How does a small protein hold on to a surface that mixes oily side chains with charges of both signs? It has to cover the nonpolar groups without stranding a polar one away from water, and here it must do so across helices, strands and loops. The target is an AraC family transcriptional regulator from Gammaproteobacteria, possibly a single domain of it, and the binder is a helical minibinder of 90 residues. All structures and binding outcomes here come from computation, not experiment.

Target sequence: MQNPVFHELPPLLIAGLREPLDDQSAKTIPLLWKKFAPYLGNIPCQKGRDAYGLCVKSNDSSNGLYYYMAGCEVSEFVDLPKDLSPLIVPAHKYVVFQHTKHISKIRETIDYVFDKWLPESGKQHNPQSIHFFERYTEDYNPETGFGGTEIWLPII

Starting binder: SNLSKKELRKLRKKLKKKFDKYFKKFKEYSKDPDKEEEFRKMYKKIMKVLDEIAKVLDDIKNDPDKKDVYDEFKEMNDEMQFFVVRILIN

Predicted structure:
Amino acid sequence: MQNPVFHELPPLLIAGLREPLDDQSAKTIPLLWKKFAPYLGNIPCQKGRDAYGLCVKSNDSSNGLYYYMAGCEVSEFVDLPKDLSPLIVPAHKYVVFQHTKHISKIRETIDYVFDKWLPESGKQHNPQSIHFFERYTEDYNPETGFGGTEIWLPII
Amino acid sequence: SNLSKKELRKLRKKLKKKFDKYFKKFKEYSKDPDKEEEFRKMYKKIMKVLDEIAKVLDDIKNDPDKKDVYDEFKEMNDEMQFFVVRILIN
Repeated sequence: MQNPVFHELPPLLIAGLREPLDDQSAKTIPLLWKKFAPYLGNIPCQKGRDAYGLCVKSNDSSNGLYYYMAGCEVSEFVDLPKDLSPLIVPAHKYVVFQHTKHISKIRETIDYVFDKWLPESGKQHNPQSIHFFERYTEDYNPETGFGGTEIWLPII
Repeated sequence: SNLSKKELRKLRKKLKKKFDKYFKKFKEYSKDPDKEEEFRKMYKKIMKVLDEIAKVLDDIKNDPDKKDVYDEFKEMNDEMQFFVVRILIN
């Protein structure tokens, strides 16, 4: 595996479709992406065409409820379509991993990051607002399931 | 109820042991398309453990004499939820 790259980002403004995480999520997340896909290129103030899959801790109670969001970056929240939700990801330092296998094997990359790389790295995970996100660049080919796929891990 | 810190720590160990047992099967079943029903049943058992932890946290959240054991339960809860989330998203 290639060495990961470190980045520091200012706050990310994400607009997307979201759903609670539960035991049906393996089936419903692909459907969520199908629903989101027509919005790409059609969101006011959309910033680029990269797509983001985010696992986000709910802000409400000590229960720590999670949701998944399929979205894209915007420069500001203006006139969002009513089905889209805003999310602000605070400024973070990140380590970024390239996923080079088929998208169906994304869990293997995520498991490597958390179970092997992170414990050996001397870095500390920063799960304040998000645990991590997937970033799909324009190089991602949804017909083949390869390319342009990144795992972004917030670190302290 | 009015459990002591020693009793709460014993309960924490019991709940962790239950979670670890269920989570091992939950992870195994997540990889097997023929085990969807077993996966759902194990998810429900895991959610019962998390619910019990949430009840303990709510019961002791305002007791200053139990702040350290509250923090121990909170840390365990956060870790367990994170492990479950990793399975649910793929």

The binder's third helix lies against the target's L21, C55, Y66, F114, H131 and F132, with salt bridges to K57, D111 and D115. Its second helix meets the target loop around D23, while its first helix and its C-terminus reach the target's R107. Each trial makes replacements in the incumbent, the best binder so far, and they carry forward only if the new design displaces it.

Trial 1 is E36Q/L88F. The binder's E36, in the second helix, forms a salt bridge with the target's K27, and L88, in the third, rests against the target's L21 and D22. The pair is predicted to impair binding. No reliable bound arrangement emerges, so there are no new contacts to read. Losing the charge and adding a bulky ring are both plausible causes.

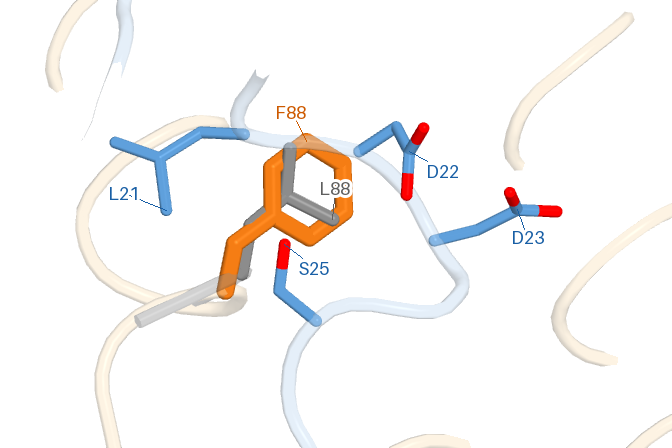
L88F beside the target's L21, D22, D23 and S25, with the old side chain in gray, the new one in orange and target residues in blue. Each close-up shows one of several predicted models, with close polar atoms joined by dashes; some don't hold up in repeat predictions, and the text doesn't count them.

Trial 2 makes a single replacement, N90H, at the binder's C-terminus, where asparagine touches the target's R107. Predicted binding is stronger, and this design becomes the incumbent. Histidine keeps R107 and adds the target's I106 and I110, while the binder's A54 now meets the target's N63. A flat ring that remains polar probably suits a spot where isoleucines sit beside an arginine.

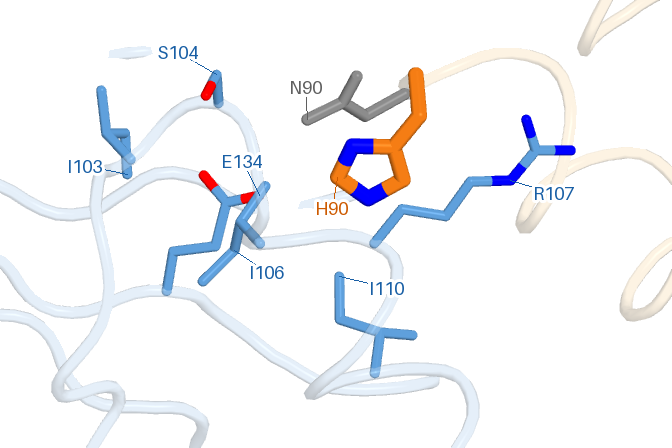
N90H with the target's I103, S104, I106, R107, I110 and E134.

In trial 3, F82A/I89L alters the third helix. F82 contacts the target's F114 and H131, and I89 sits among the target's L21, I29, C55 and F132. The variant underperforms in silico. Alanine retains only H131, leucine trades I29 for Y68, and contacts shift elsewhere, including loss of the hydrogen bond from the binder's S30 to the target's R107. Giving up aromatic contact with F114 is a likely cost, though the leucine may contribute.

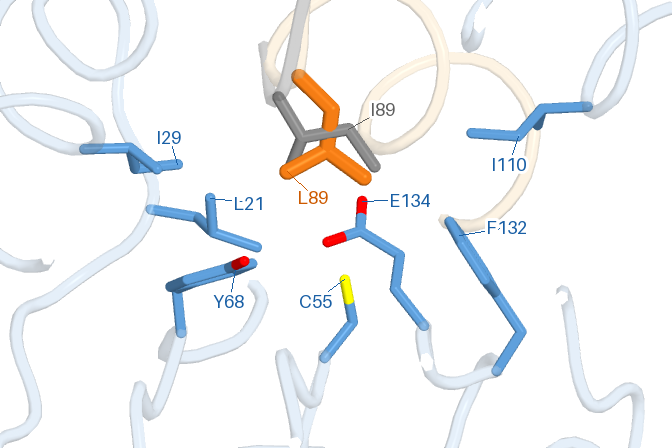
I89L among the target's L21, I29, C55, Y68, I110, F132 and E134.

Trial 4 tests M47R in the second helix, where methionine has no lasting contact with the target. It ranks lower. Arginine forms a hydrogen bond to the backbone of the target's N63, but the binder's Q81 loses its own bond to that backbone. In this setting the new bond seems to displace an existing one, which would leave little gain for tying down a flexible side chain.

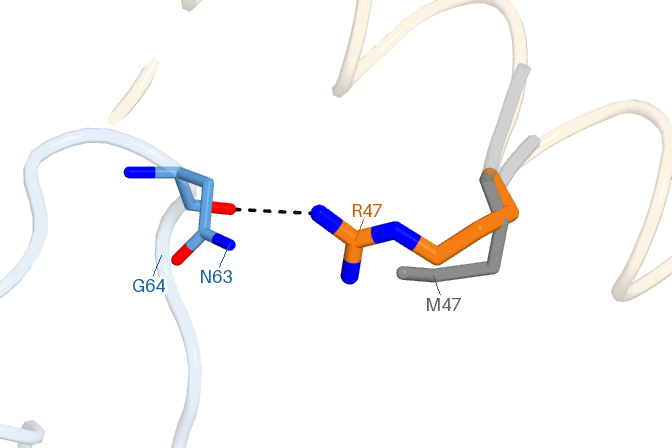
M47R near the target's N63 and G64.

Trial 5 combines Q81R/L88E. Q81, in the third helix, hydrogen bonds to the target's K57 and N63 backbone and touches G64 and Y66; L88 covers the target's L21 and D22. Predicted binding is far weaker. Arginine keeps only Y66, while glutamate retains leucine's neighbors and makes a backbone-to-backbone hydrogen bond with the target's A26. Each replacement puts a charge near a like one on the target, K57 or D22, so either could be responsible.

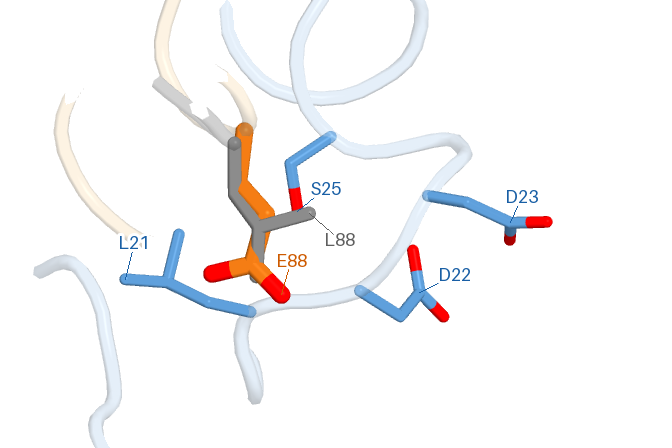
L88E beside the target's L21, D22, D23 and S25.

Trial 6, S30I, concerns the serine in the first helix that hydrogen bonds to the target's R107. The replacement is predicted to diminish binding. Isoleucine only grazes the arginine, and its side chain cannot accept a hydrogen bond. It appears to give up a polar interaction without supplying anything in return.

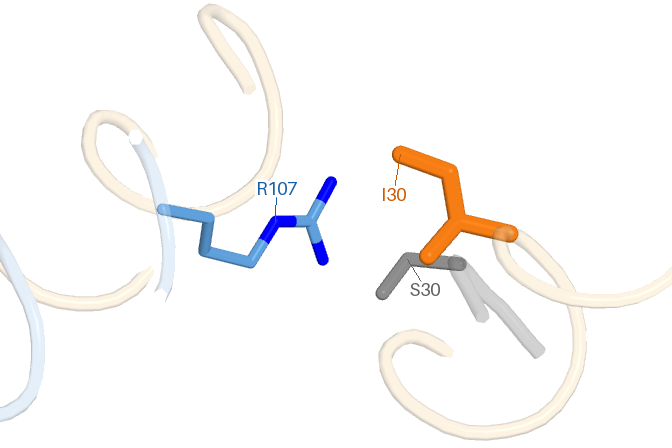
S30I and the target's R107.

Trial 7 is L57E/H90R. The binder's L57, in the second helix, just brushes the target's S62, and H90 lies against the target's I106, R107 and I110. This design ranks below the incumbent. Glutamate finds no steady partner, and arginine loses both isoleucines while bringing its positive charge close to R107. Repulsion and lost packing at position 90 offer a reasonable explanation, although that replacement is not tested alone.

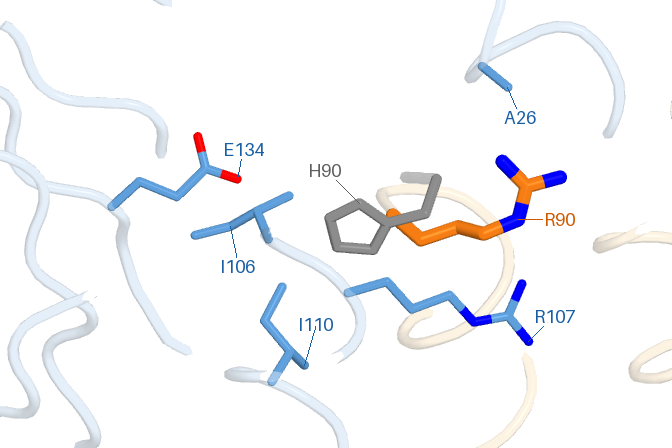
H90R with the target's A26, I106, R107, I110 and E134.

Trial 8 applies L57M/L88D to the leucine at the fringe of the target's S62 and the leucine over its L21 and D22. The combination is predicted to impair binding severely, and the binder cannot be placed with any certainty. Aspartate is the likelier culprit, since it offers little nonpolar surface and would sit beside an acidic loop.

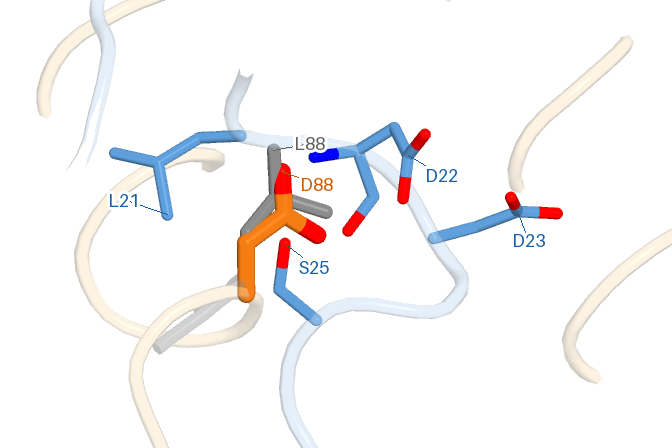
L88D beside the target's L21, D22, D23 and S25.

In trial 9, E36R/F82Y changes the glutamate paired with the target's K27 and the phenylalanine against its F114 and H131. The design ranks far lower, with no dependable model of the complex. Arginine would turn an attraction into a repulsion, and tyrosine might bury an unpartnered hydroxyl. The trial cannot separate these possibilities.

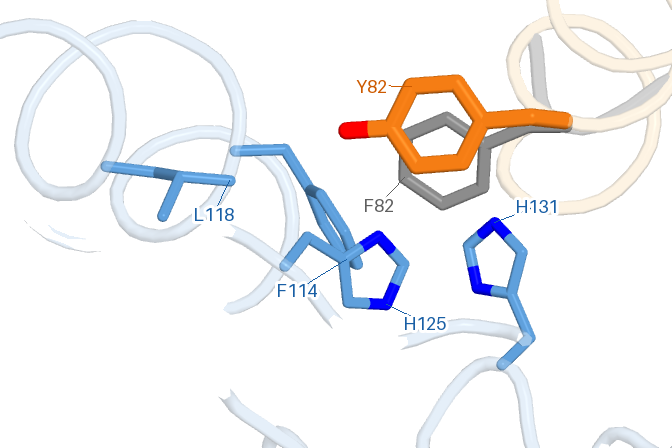
F82Y near the target's F114, L118, H125 and H131.

Trial 10 makes A54V in the second helix, where alanine touches the target's N63. Predicted binding is essentially unchanged, and the incumbent stays. Valine reaches the target's S62 as well, while the binder's Q81 loses the target's Y66. Extra hydrocarbon against a polar loop probably earns little.

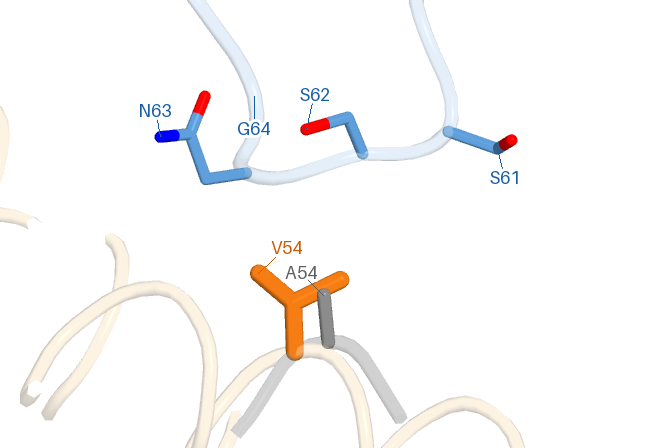
A54V along the target's S61, S62, N63 and G64.

Trial 11 is L88Y/H90Y. Leucine contacts the target's L21 and D22, and histidine its I106, R107 and I110. The variant underperforms badly in silico, and its placement is too uncertain to interpret. Large rings so close together may crowd the end of the helix, but no contacts are available to confirm this.

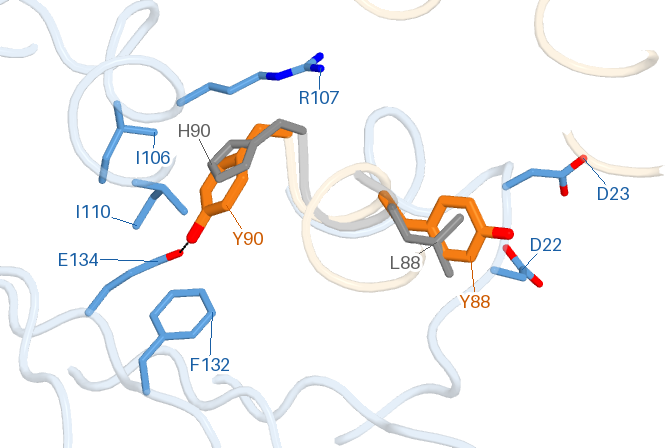
L88Y and H90Y with the target's D22, D23, I106, R107, I110, F132 and E134.

Trial 12, S30W/F39H, replaces the serine bonded to the target's R107 and a second-helix phenylalanine that leans on the target's D23. It ranks about level with the incumbent and is not kept. Tryptophan leaves R107 for the target's D23 and A26, while histidine scarcely reaches D23. The binder's K31, I87 and I89 gain contacts, and its A54 and Q81 lose some. Gains and losses may cancel, suggesting that the bond to R107 is dispensable when other contacts compensate.

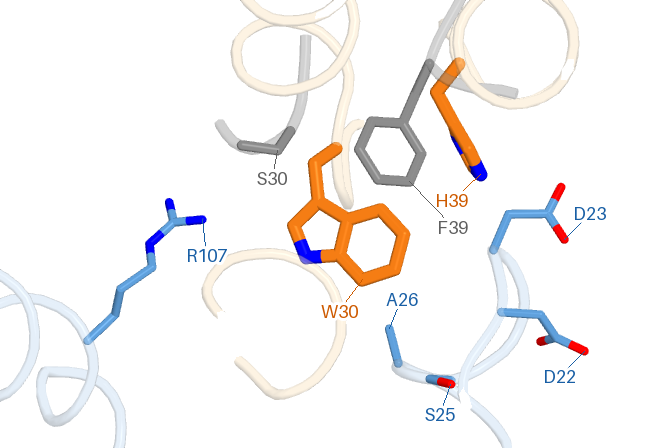
S30W and F39H with the target's D22, D23, S25, A26 and R107.

Trial 13 changes only the leucine over the target's L21 and D22, with L88S. This is predicted to diminish binding sharply. Serine loses both contacts, leaving a backbone-to-backbone hydrogen bond with the target's A26. The effect spreads along the helix: the binder's V85 and I89 lose the target's C55, and Q81 loses Y66. Because this replacement stands alone, it shows that position 88 matters in the predictions, probably because leucine helps seat the whole helix.

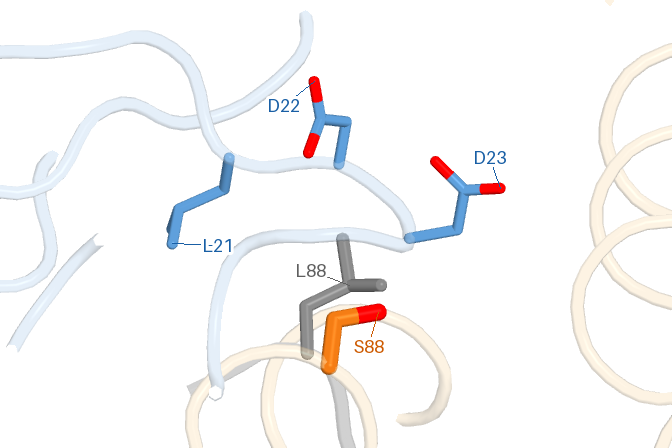
L88S beside the target's L21, D22 and D23.

Trial 14 pairs F39L/R86H. F39 rests on the target's D23, and R86, in the third helix, forms salt bridges with the target's D111 and D115. Predicted binding is much weaker, and no trustworthy complex results. Histidine is shorter than arginine and mostly neutral, so broken salt bridges are a likely cause, though F39L may share the blame.

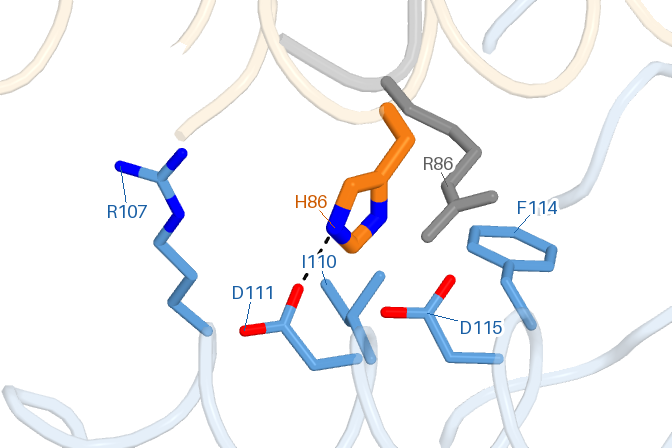
R86H facing the target's R107, I110, D111, F114 and D115.

Trial 15 is F82W/R86Y, at the phenylalanine against the target's F114 and H131 and the arginine paired with its D111 and D115. It ranks far below the incumbent, and the binder's position is unresolved. Tyrosine cannot balance the aspartates' charge, and tryptophan may be too large for the space.

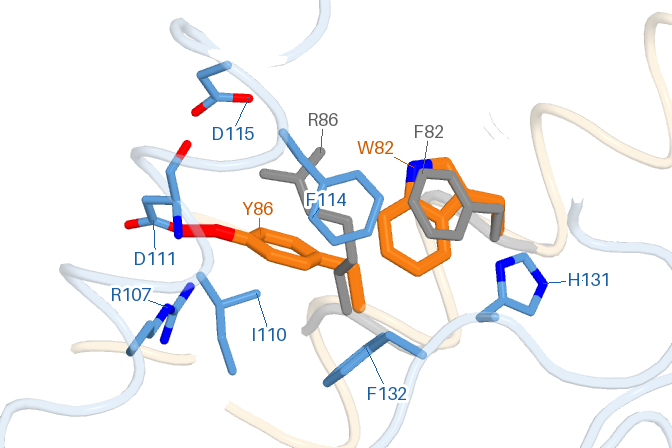
F82W and R86Y with the target's R107, I110, D111, F114, D115, H131 and F132.

Trial 16 makes S30D, again at the serine that hydrogen bonds to the target's R107. Predicted binding holds about steady, so the incumbent remains. Aspartate forms a salt bridge with R107, while the binder's A54 and Q81 lose the target's N63 and Y66, respectively. A salt bridge need not beat a hydrogen bond, perhaps because water competes well for charged groups.

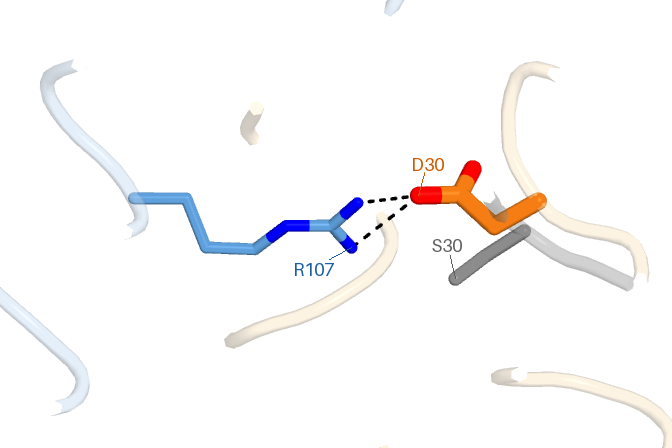
S30D and the target's R107.

Trial 17 applies Q81N/V85M to the third helix. Q81 bonds to the target's K57 and N63 backbone and touches G64 and Y66, while V85 contacts the target's L21, C55 and Y66. The pair is predicted to boost binding and enters the incumbent. Asparagine keeps only N63 and G64, but methionine holds all of valine's partners and extends to the target's H131 and F132. The backbones of the binder's I87 and H90 also gain hydrogen bonds to the target's R107. A long, flexible side chain filling the nonpolar hollow is an attractive explanation, though neither replacement is tested alone.

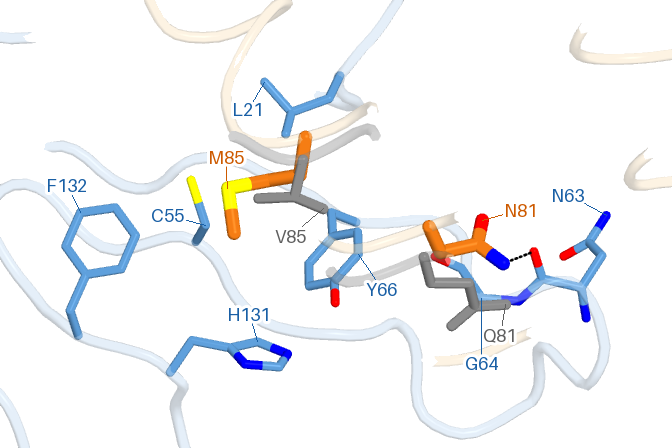
Q81N and V85M with the target's L21, C55, N63, G64, Y66, H131 and F132.

Trial 18 is R40H/M47R in the second helix. In the incumbent, R40 lies against the target's D23 without a salt bridge, and M47 only skims the target's L65. The design outperforms in silico, and both replacements are kept. Histidine touches D23 and hydrogen bonds to it, arginine bonds to the backbone of the target's N63, and the binder's L88 gains D23. Recall that M47R alone ranked lower when position 81 was glutamine. The shorter asparagine may leave room for it, or R40H may supply the whole benefit.

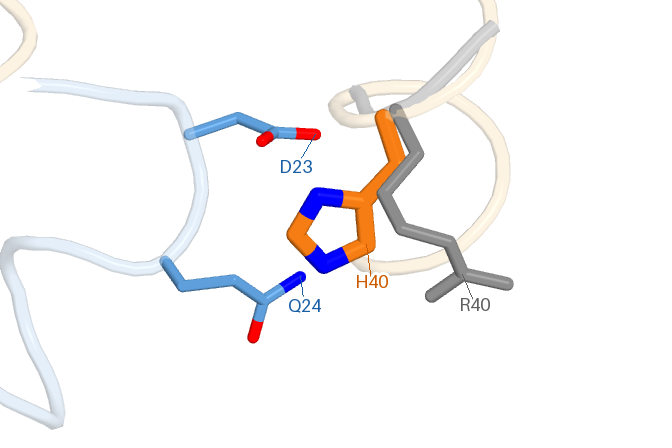
R40H beside the target's D23 and Q24.

The best design overall therefore carries R40H/M47R/Q81N/V85M/N90H. It ranks far higher than the starting binder, and its interface is predicted with confidence. In its final model, the binder's R47 holds the target's N63 backbone, N81 touches only the target's G64, and H90 contacts the target's I106 and hydrogen bonds to E134.

Final binder: SNLSKKELRKLRKKLKKKFDKYFKKFKEYSKDPDKEEEFHKMYKKIRKVLDEIAKVLDDIKNDPDKKDVYDEFKEMNDEMNFFVMRILIH

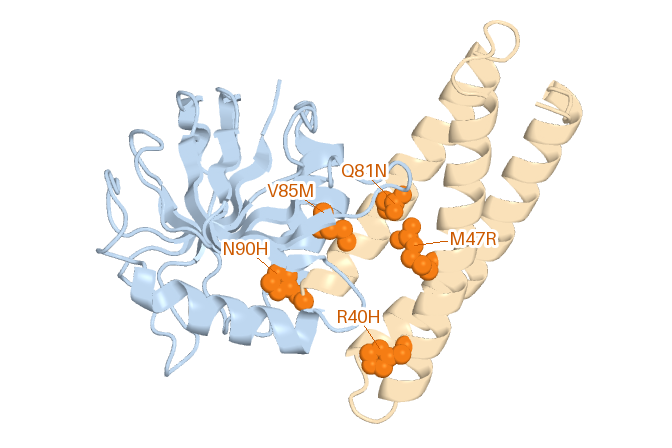
The whole final complex, with the target in pale blue, the binder in pale orange and side chains that differ from the start as orange spheres.

What the predictions favor for this target is a nonpolar stripe on the binder's third helix, bordered by well-matched polar groups. The clearest preference is for leucine at 88, over the target's L21 and D22. Serine there is costly by itself, and every design with an acidic or aromatic residue there ranks lower. Evidence from paired replacements supports phenylalanine at 82 against the target's F114, and methionine at 85 and isoleucine at 89 against its L21, C55 and F132.

Around that stripe, the predictions favor histidine at 90 near the target's I106. More tentatively, they favor arginine at 86 for the target's D111 and D115, glutamate at 36 for its K27, and histidine at 40 for its D23. Arginine at 47 is supported only alongside the other retained replacements. Position 30 accepts serine or aspartate opposite the target's R107, and 54 accepts alanine or valine. The changes to avoid are those that strip or crowd the nonpolar stripe, bring like charges together, or remove a polar partner with nothing to take its place.